# Minibinder mutations against a nucleotidyltransferase-like protein

This site on a nucleotidyltransferase-like protein posed a problem of mixed chemistry. Its largely helical surface interspersed leucines and aromatic rings with carboxylates and amides, so a binder had to cover greasy patches without stranding their polar neighbours.

Target sequence: MPKQIDEALRMTGPVLSGRFDGYSFAFAAGSIIRGEGTENSDIDLVVVFEKLDRAWRESFVENGLPFEAFVHDLETLNWFFERDLNSGHPLIVHMVASGRIIGPGKENGRAWQSHAAQLLEDGPPELAGQELDALRYQITDLLDDLRGERSGAEIRAIASQLYQPLADLILLGRGTWSGKGKWIPRLLKQLDNELFETFDLGFKRAAEGRAEELYRLTDAELARKGGRYFDGDRREAPLDARKTSAVPGRSR

Starting 65-residue minibinder: MTYDASDLSDDDEELERFLAQFIRDFRAAGFTADQIFQEFFRQFRQGNSAFYRKLLRIFLRLLYR

Folding the sequences together gives this model.
């Protein structure tokens, strides 16, 4: 039984009561809660109130332990759920699904956790239409940049910008959730270890100033989803660029 | 009480009337907001359906107004 998890959970209740008085339920998540924590890990909190004027995010240290709190009511929580689903990166959805439920409103916490778990099980929205074309356009741009006579420094810069959208094309293009940062290699390995090895080699070689492996992989992955996309591309600006109201979605 | 959403159109006004009635019926039966929310999930949850997610968005707005 991991003593670190029990100690972290014991500390979290008082933190919630002290900083977020009146909360209904919360989810404690992150690497410590999953038993993967290090001495530098923080605790992620999704804190849910019955009603708020707005959602917010704050970071703090309590008793030497760092916390990252995402504070919502049910309406704003659902808004961020929708944003996660549309992006294909289920950050808050995953925290709710995998978190430990704390607080007096545990029945509602369980209902939200079950909802989040079902959303993860169902998989991302299909990568198609304008969303796919936008991703293909972005990746095509970077692939063309990678082709020229580039210095090692320029190759590394281009590769750094390519890492996330290429991972999204691979993962979402195969109907699986994408992620950010350290989750990308983990998700790719779960999807297809041989593909993960090719992906990792491409970026390792790009770091050394050698673009061929990354270029070949990127070109092949674009070909799976209709090939390079440049001619005939048309994008409309989001309506909220003209107004202040917004609905969550995939936009740049 | 059991409600059938299969006959509903994608019209926001129709969905709003349906959900308002759902909420009123359960409030009249003595259910708390939390219990009404749980009933909503029990009766209407369907994966990543765009219709279900629209229904949830409208429902949450009405439940806590």

In the starting model, binder helix 2 lay against target N108, A111, W112 and H115, while helix 3 reached L74, N78, E82 and L85. All structures and binding effects came from computational prediction, and none was measured. Each variant was made from and compared with the template, the best design up to that point.

## Q38→L and S49→R

With Q38→L and S49→R, the modelled interface improved, and this variant became the template. On helix 2, Q38 had only grazed target E107 and N108, whereas leucine packed against both. On helix 3, S49 had lacked a stable contact, but arginine reached target Q118 and formed a salt bridge with D122. Either gain may have offset the loss of binder N48's hydrogen bonds to target D122 and G123.

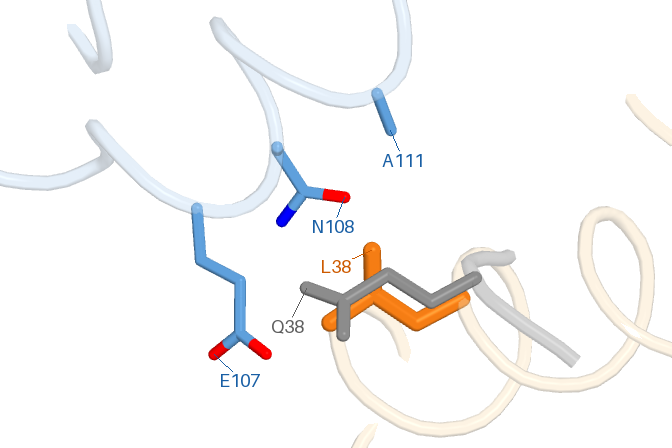
Q38→L beside target E107, N108 and A111, with the old side chain gray, the new one orange and target residues blue. The close-ups each come from a single predicted structure, whose polar contacts are dashed; some don't hold up in repeat predictions, and the text doesn't count them.

## Y52→A and L56→I

Combining Y52→A and L56→I on helix 3 caused a large underperformance in silico, with no reliable binding pose. Both original residues had touched target H115, and L56 also met N78. Removing a ring and moving a branch point may each have disturbed that packing.

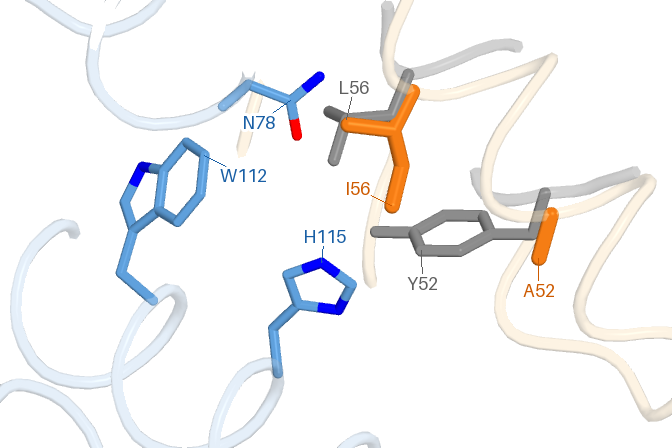
Y52→A and L56→I near target N78, W112 and H115.

## L38→F and L60→Q

The variant carrying L38→F and L60→Q was predicted to bind much more weakly and could not be placed confidently. On helix 3, L60 had nestled among target L74, E75, N78 and W112, a partly greasy patch that might suit an amide poorly. The bulkier residue at 38 could also have contributed.

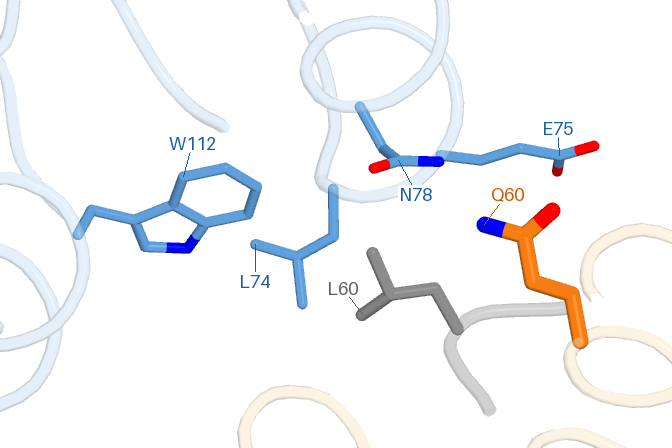
L60→Q among target L74, E75, N78 and W112.

## L38→F and R49→K

Pairing L38→F with R49→K made the modelled interface deteriorate sharply, leaving the pose uncertain. Lysine kept the charge that had complemented target D122, but offered less reach and fewer hydrogen-bond donors. Phenylalanine might equally have crowded target E107 and N108.

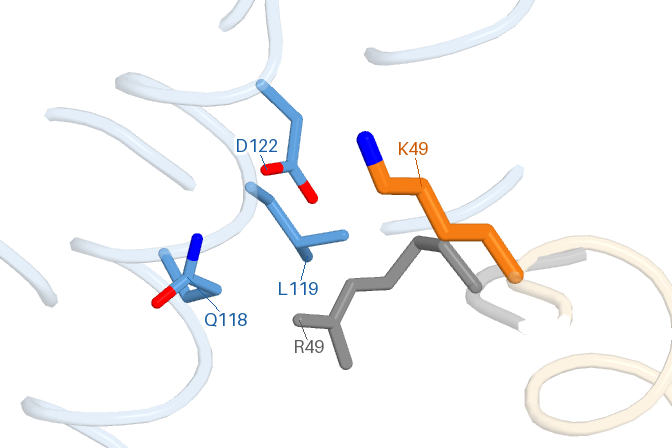
R49→K near target Q118, L119 and D122.

## L38→K and R49→V

L38→K with R49→V underperformed badly in silico and yielded no dependable pose. Valine could not reproduce the salt bridge to target D122, and any attraction between lysine and target E107 was apparently insufficient to rescue the pair.

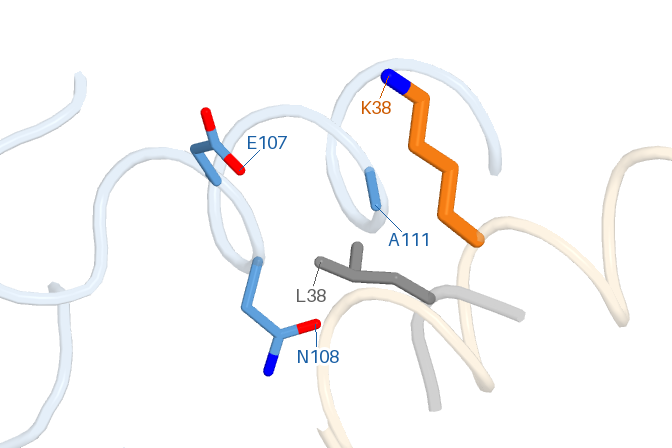
L38→K beside target E107, N108 and A111.

## L56→A

L56→A alone gave much weaker predicted binding, without a trustworthy pose. Leucine had spanned target N78 and H115, a gap that a methyl group was probably too small to fill.

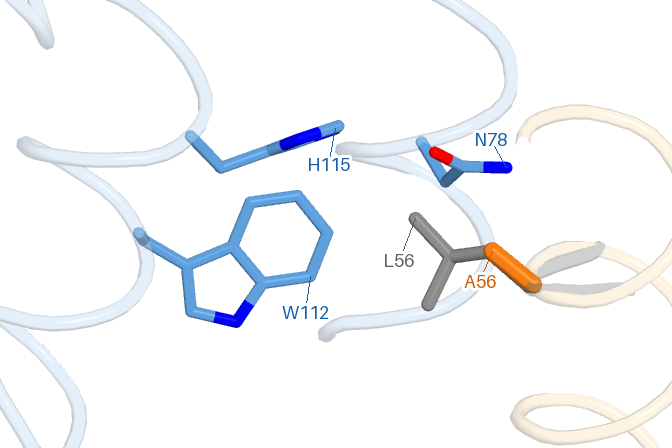
L56→A near target N78, W112 and H115, with the variant laid onto the template's pose.

## R49→N

The modelled interface deteriorated greatly with R49→N. The short, neutral amide kept neither the packing against target Q118 nor the salt bridge with D122. Binder L38 also lost target N108, and binder Y64 lost E50, suggesting that arginine had steadied the wider interface.

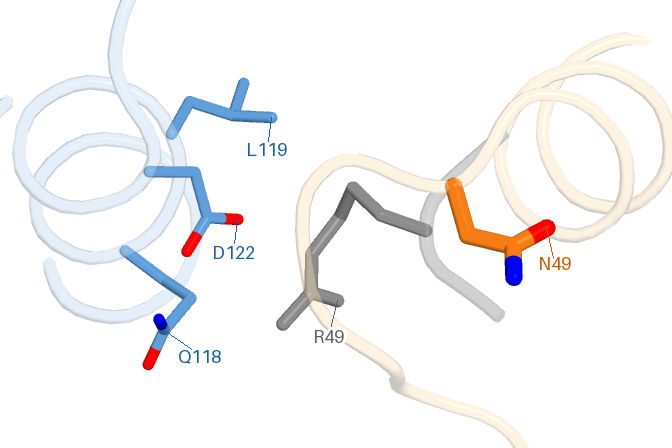
R49→N near target Q118, L119 and D122.

## L56→S

L56→S underperformed the template in silico. Serine lost target N78 and only brushed H115, and the binder shifted, rearranging helix 2's contacts and separating binder L60 from target L74. This again suggested a need for leucine's bulk, although the contacts did not explain why serine cost less than alanine.

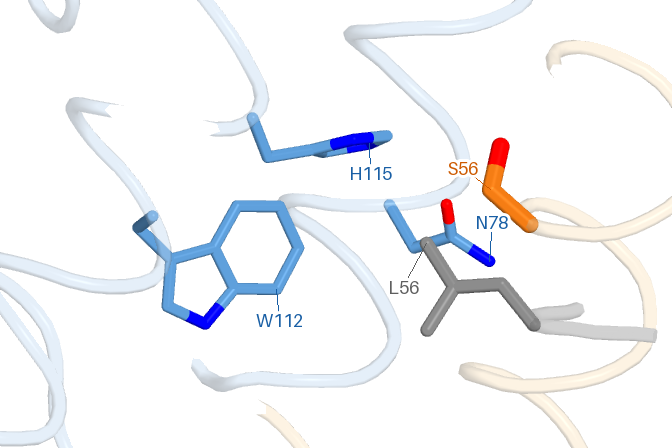
L56→S near target N78, W112 and H115.

## F37→Y and L60→F

Predicted binding was essentially unchanged by F37→Y and L60→F. On helix 2, F37 had touched target N108 and W112. In a shifted pose, tyrosine kept W112, reached L74 and hydrogen-bonded to N78, while F60 retained leucine's partners except W112. Binder L38 lost its packing, so gains and losses may have cancelled. The template was kept.

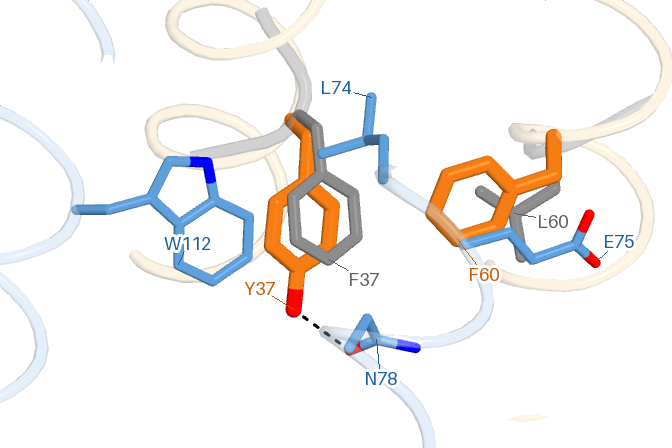
F37→Y and L60→F among target L74, E75, N78 and W112, with the old binder laid onto the new pose.

## F37→Y and Y64→E

Together, F37→Y and Y64→E were predicted to bind far more weakly, and no pose was convincing. In the C-terminal loop, Y64 had rested against target E50 and L74. Glutamate removed that ring and may have repelled E50, though the mutation at 37 could not be excluded as a cause.

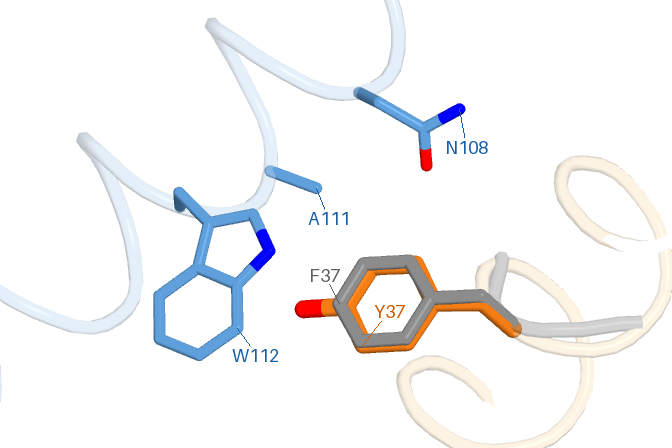
F37→Y near target N108, A111 and W112, with the variant laid onto the template's pose.

## L38→H and F41→L

A steep deterioration of the modelled interface followed L38→H and F41→L, with the binder's placement unresolved. Histidine put a polar ring where leucine had met target E107 and N108. One turn along helix 2, leucine offered less surface than F41 had presented to target A111 and H115. Either could have loosened the helix's fit.

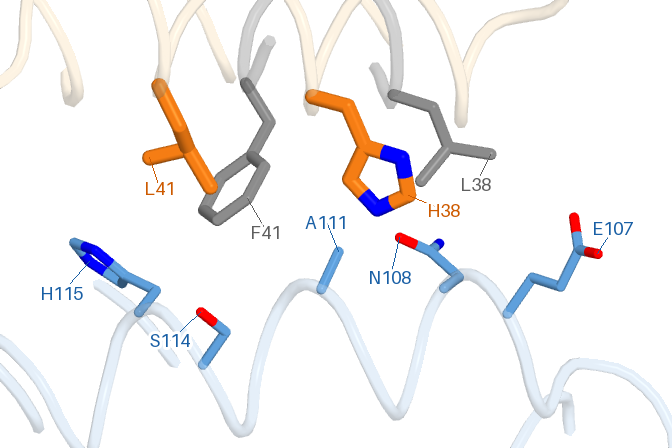
L38→H and F41→L beside target E107, N108, A111, S114 and H115.

## Y52→F

Y52→F was predicted to bind more tightly and became the template. Both rings packed against target H115, so the contacts did not explain the gain. Possibly the hydroxyl had been shedding water without finding a partner.

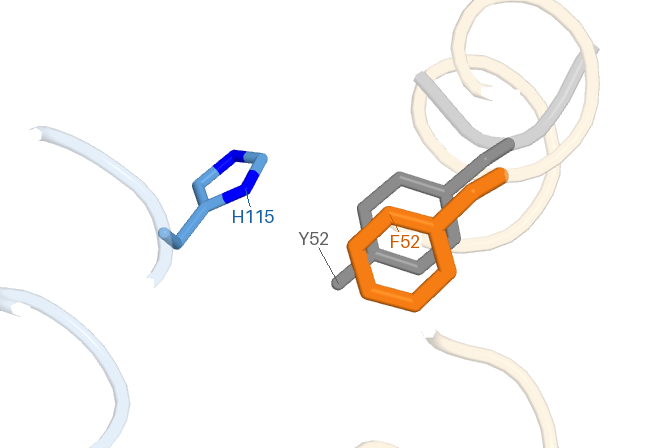
Y52→F against target H115.

## F37→Y and R49→Q

In silico, F37→Y with R49→Q underperformed by a wide margin. Tyrosine added contact with target L74 and a hydrogen bond to W112. Glutamine kept target L119 but lost Q118, and exchanged the D122 salt bridge for a hydrogen bond. Given the asparagine result, the missing charge was a plausible cause, though not isolated here.

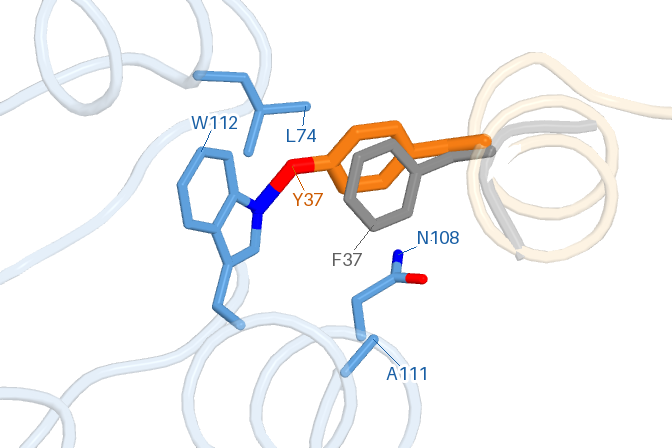
F37→Y among target L74, N108, A111 and W112.

## L38→Q and R45→P

Predicted binding fell steeply with L38→Q and R45→P. Glutamine preserved leucine's packing and added hydrogen bonds to target N108 and the E107 backbone. In the loop between helices 2 and 3, proline lost R45's hydrogen bonds to target S114, and binder R49 left Q118. Proline may have distorted the loop, or the new amide's bonds may not have repaid its desolvation.

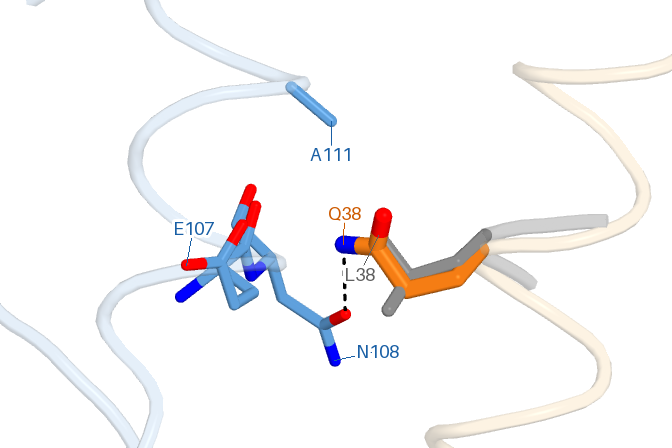
L38→Q beside target E107, N108 and A111.

## D34→S and F41→M

D34→S and F41→M on helix 2 outperformed the template in silico and were both carried forward. D34 had hydrogen-bonded to target N108 but lay near the like-charged E50. Serine removed that charge and bonded to N108 through both side chain and backbone. Methionine kept target H115 while giving up A111. Relieved repulsion was a plausible explanation, but neither mutation was tested alone.

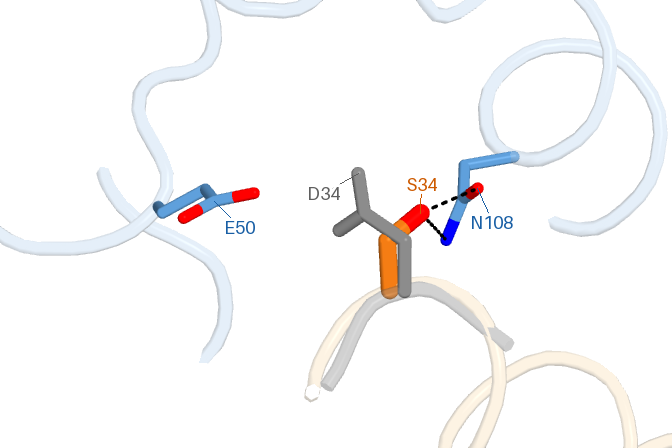
D34→S near target E50 and N108.

## R45→S

R45→S left the modelled interface about as good as before, and the template stayed. Serine lost arginine's hydrogen bond to target S114 and made no lasting contact, suggesting that this loop interaction contributed little.

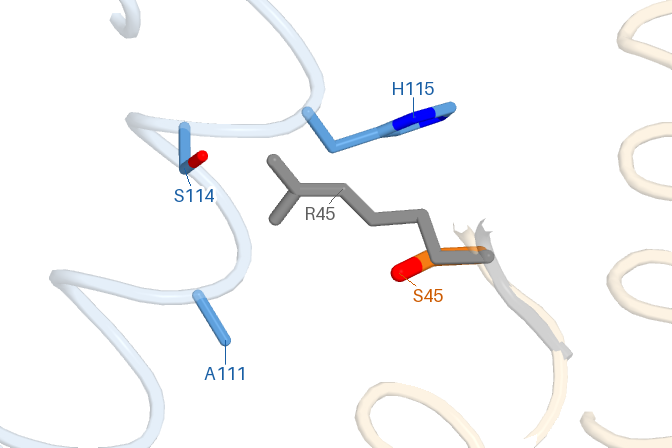
R45→S near target A111, S114 and H115.

## F31→S and Y64→R

With F31→S and Y64→R, the modelled interface deteriorated severely. Arginine traded tyrosine's packing on target E50 for a salt bridge with D73, but also lay against the positively charged K51. Neither residue at loop position 31 touched the target consistently, so serine may have acted through the binder's own fold. Binder R49 again lost target Q118.

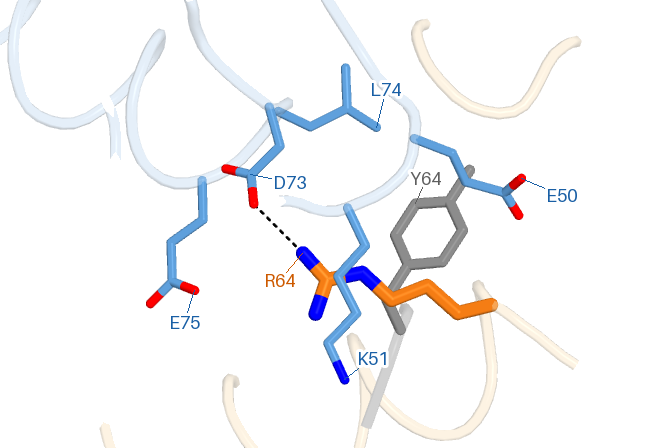
Y64→R among target E50, K51, D73, L74 and E75.

## The resulting design

The best design carried D34→S, Q38→L, F41→M, S49→R and Y52→F. It had a confidently modelled interface and was predicted to bind far more tightly than the starting minibinder.

Its sequence: MTYDASDLSDDDEELERFLAQFIRDFRAAGFTASQIFLEFMRQFRQGNRAFFRKLLRIFLRLLYR

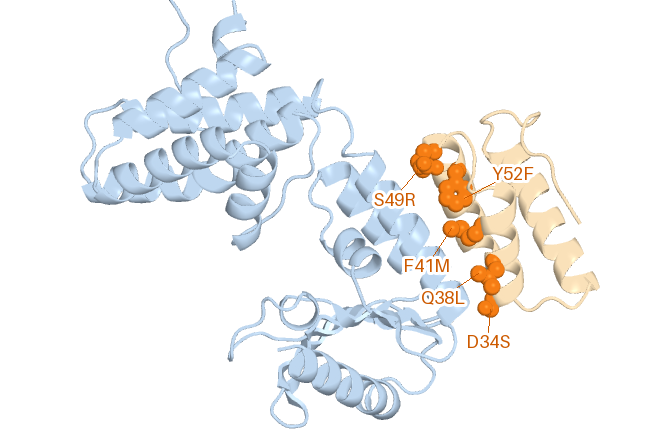
The whole final complex, with the target pale blue, the binder pale orange and side chains differing from the start as orange spheres.

## What the predictions favored

Single mutations gave the clearest guidance. The predictions favored arginine at binder position 49 to pair with target D122, leucine at 56 to span N78 and H115, and phenylalanine over tyrosine at 52 against H115. They disfavored asparagine at 49 and small side chains at 56, while tolerating serine at 45.

Paired mutations gave softer support for a small, neutral hydrogen-bonding residue at 34 beside target N108, leucine at 38 against E107 and N108, and methionine at 41 against H115. They were also consistent with keeping an aromatic ring at 37 and a hydrophobic side chain at 60 around target W112 and L74. Binder R53, salt-bridged to target E82, was never varied.

Variants with a charge at 64, proline at 45 or any replacement for L38 or R49 all fared poorly in the models, though usually alongside a second mutation. Overall, the predictions favored close nonpolar packing flanked by well-matched charges, and extra hydrogen bonds or salt bridges did not guarantee a gain.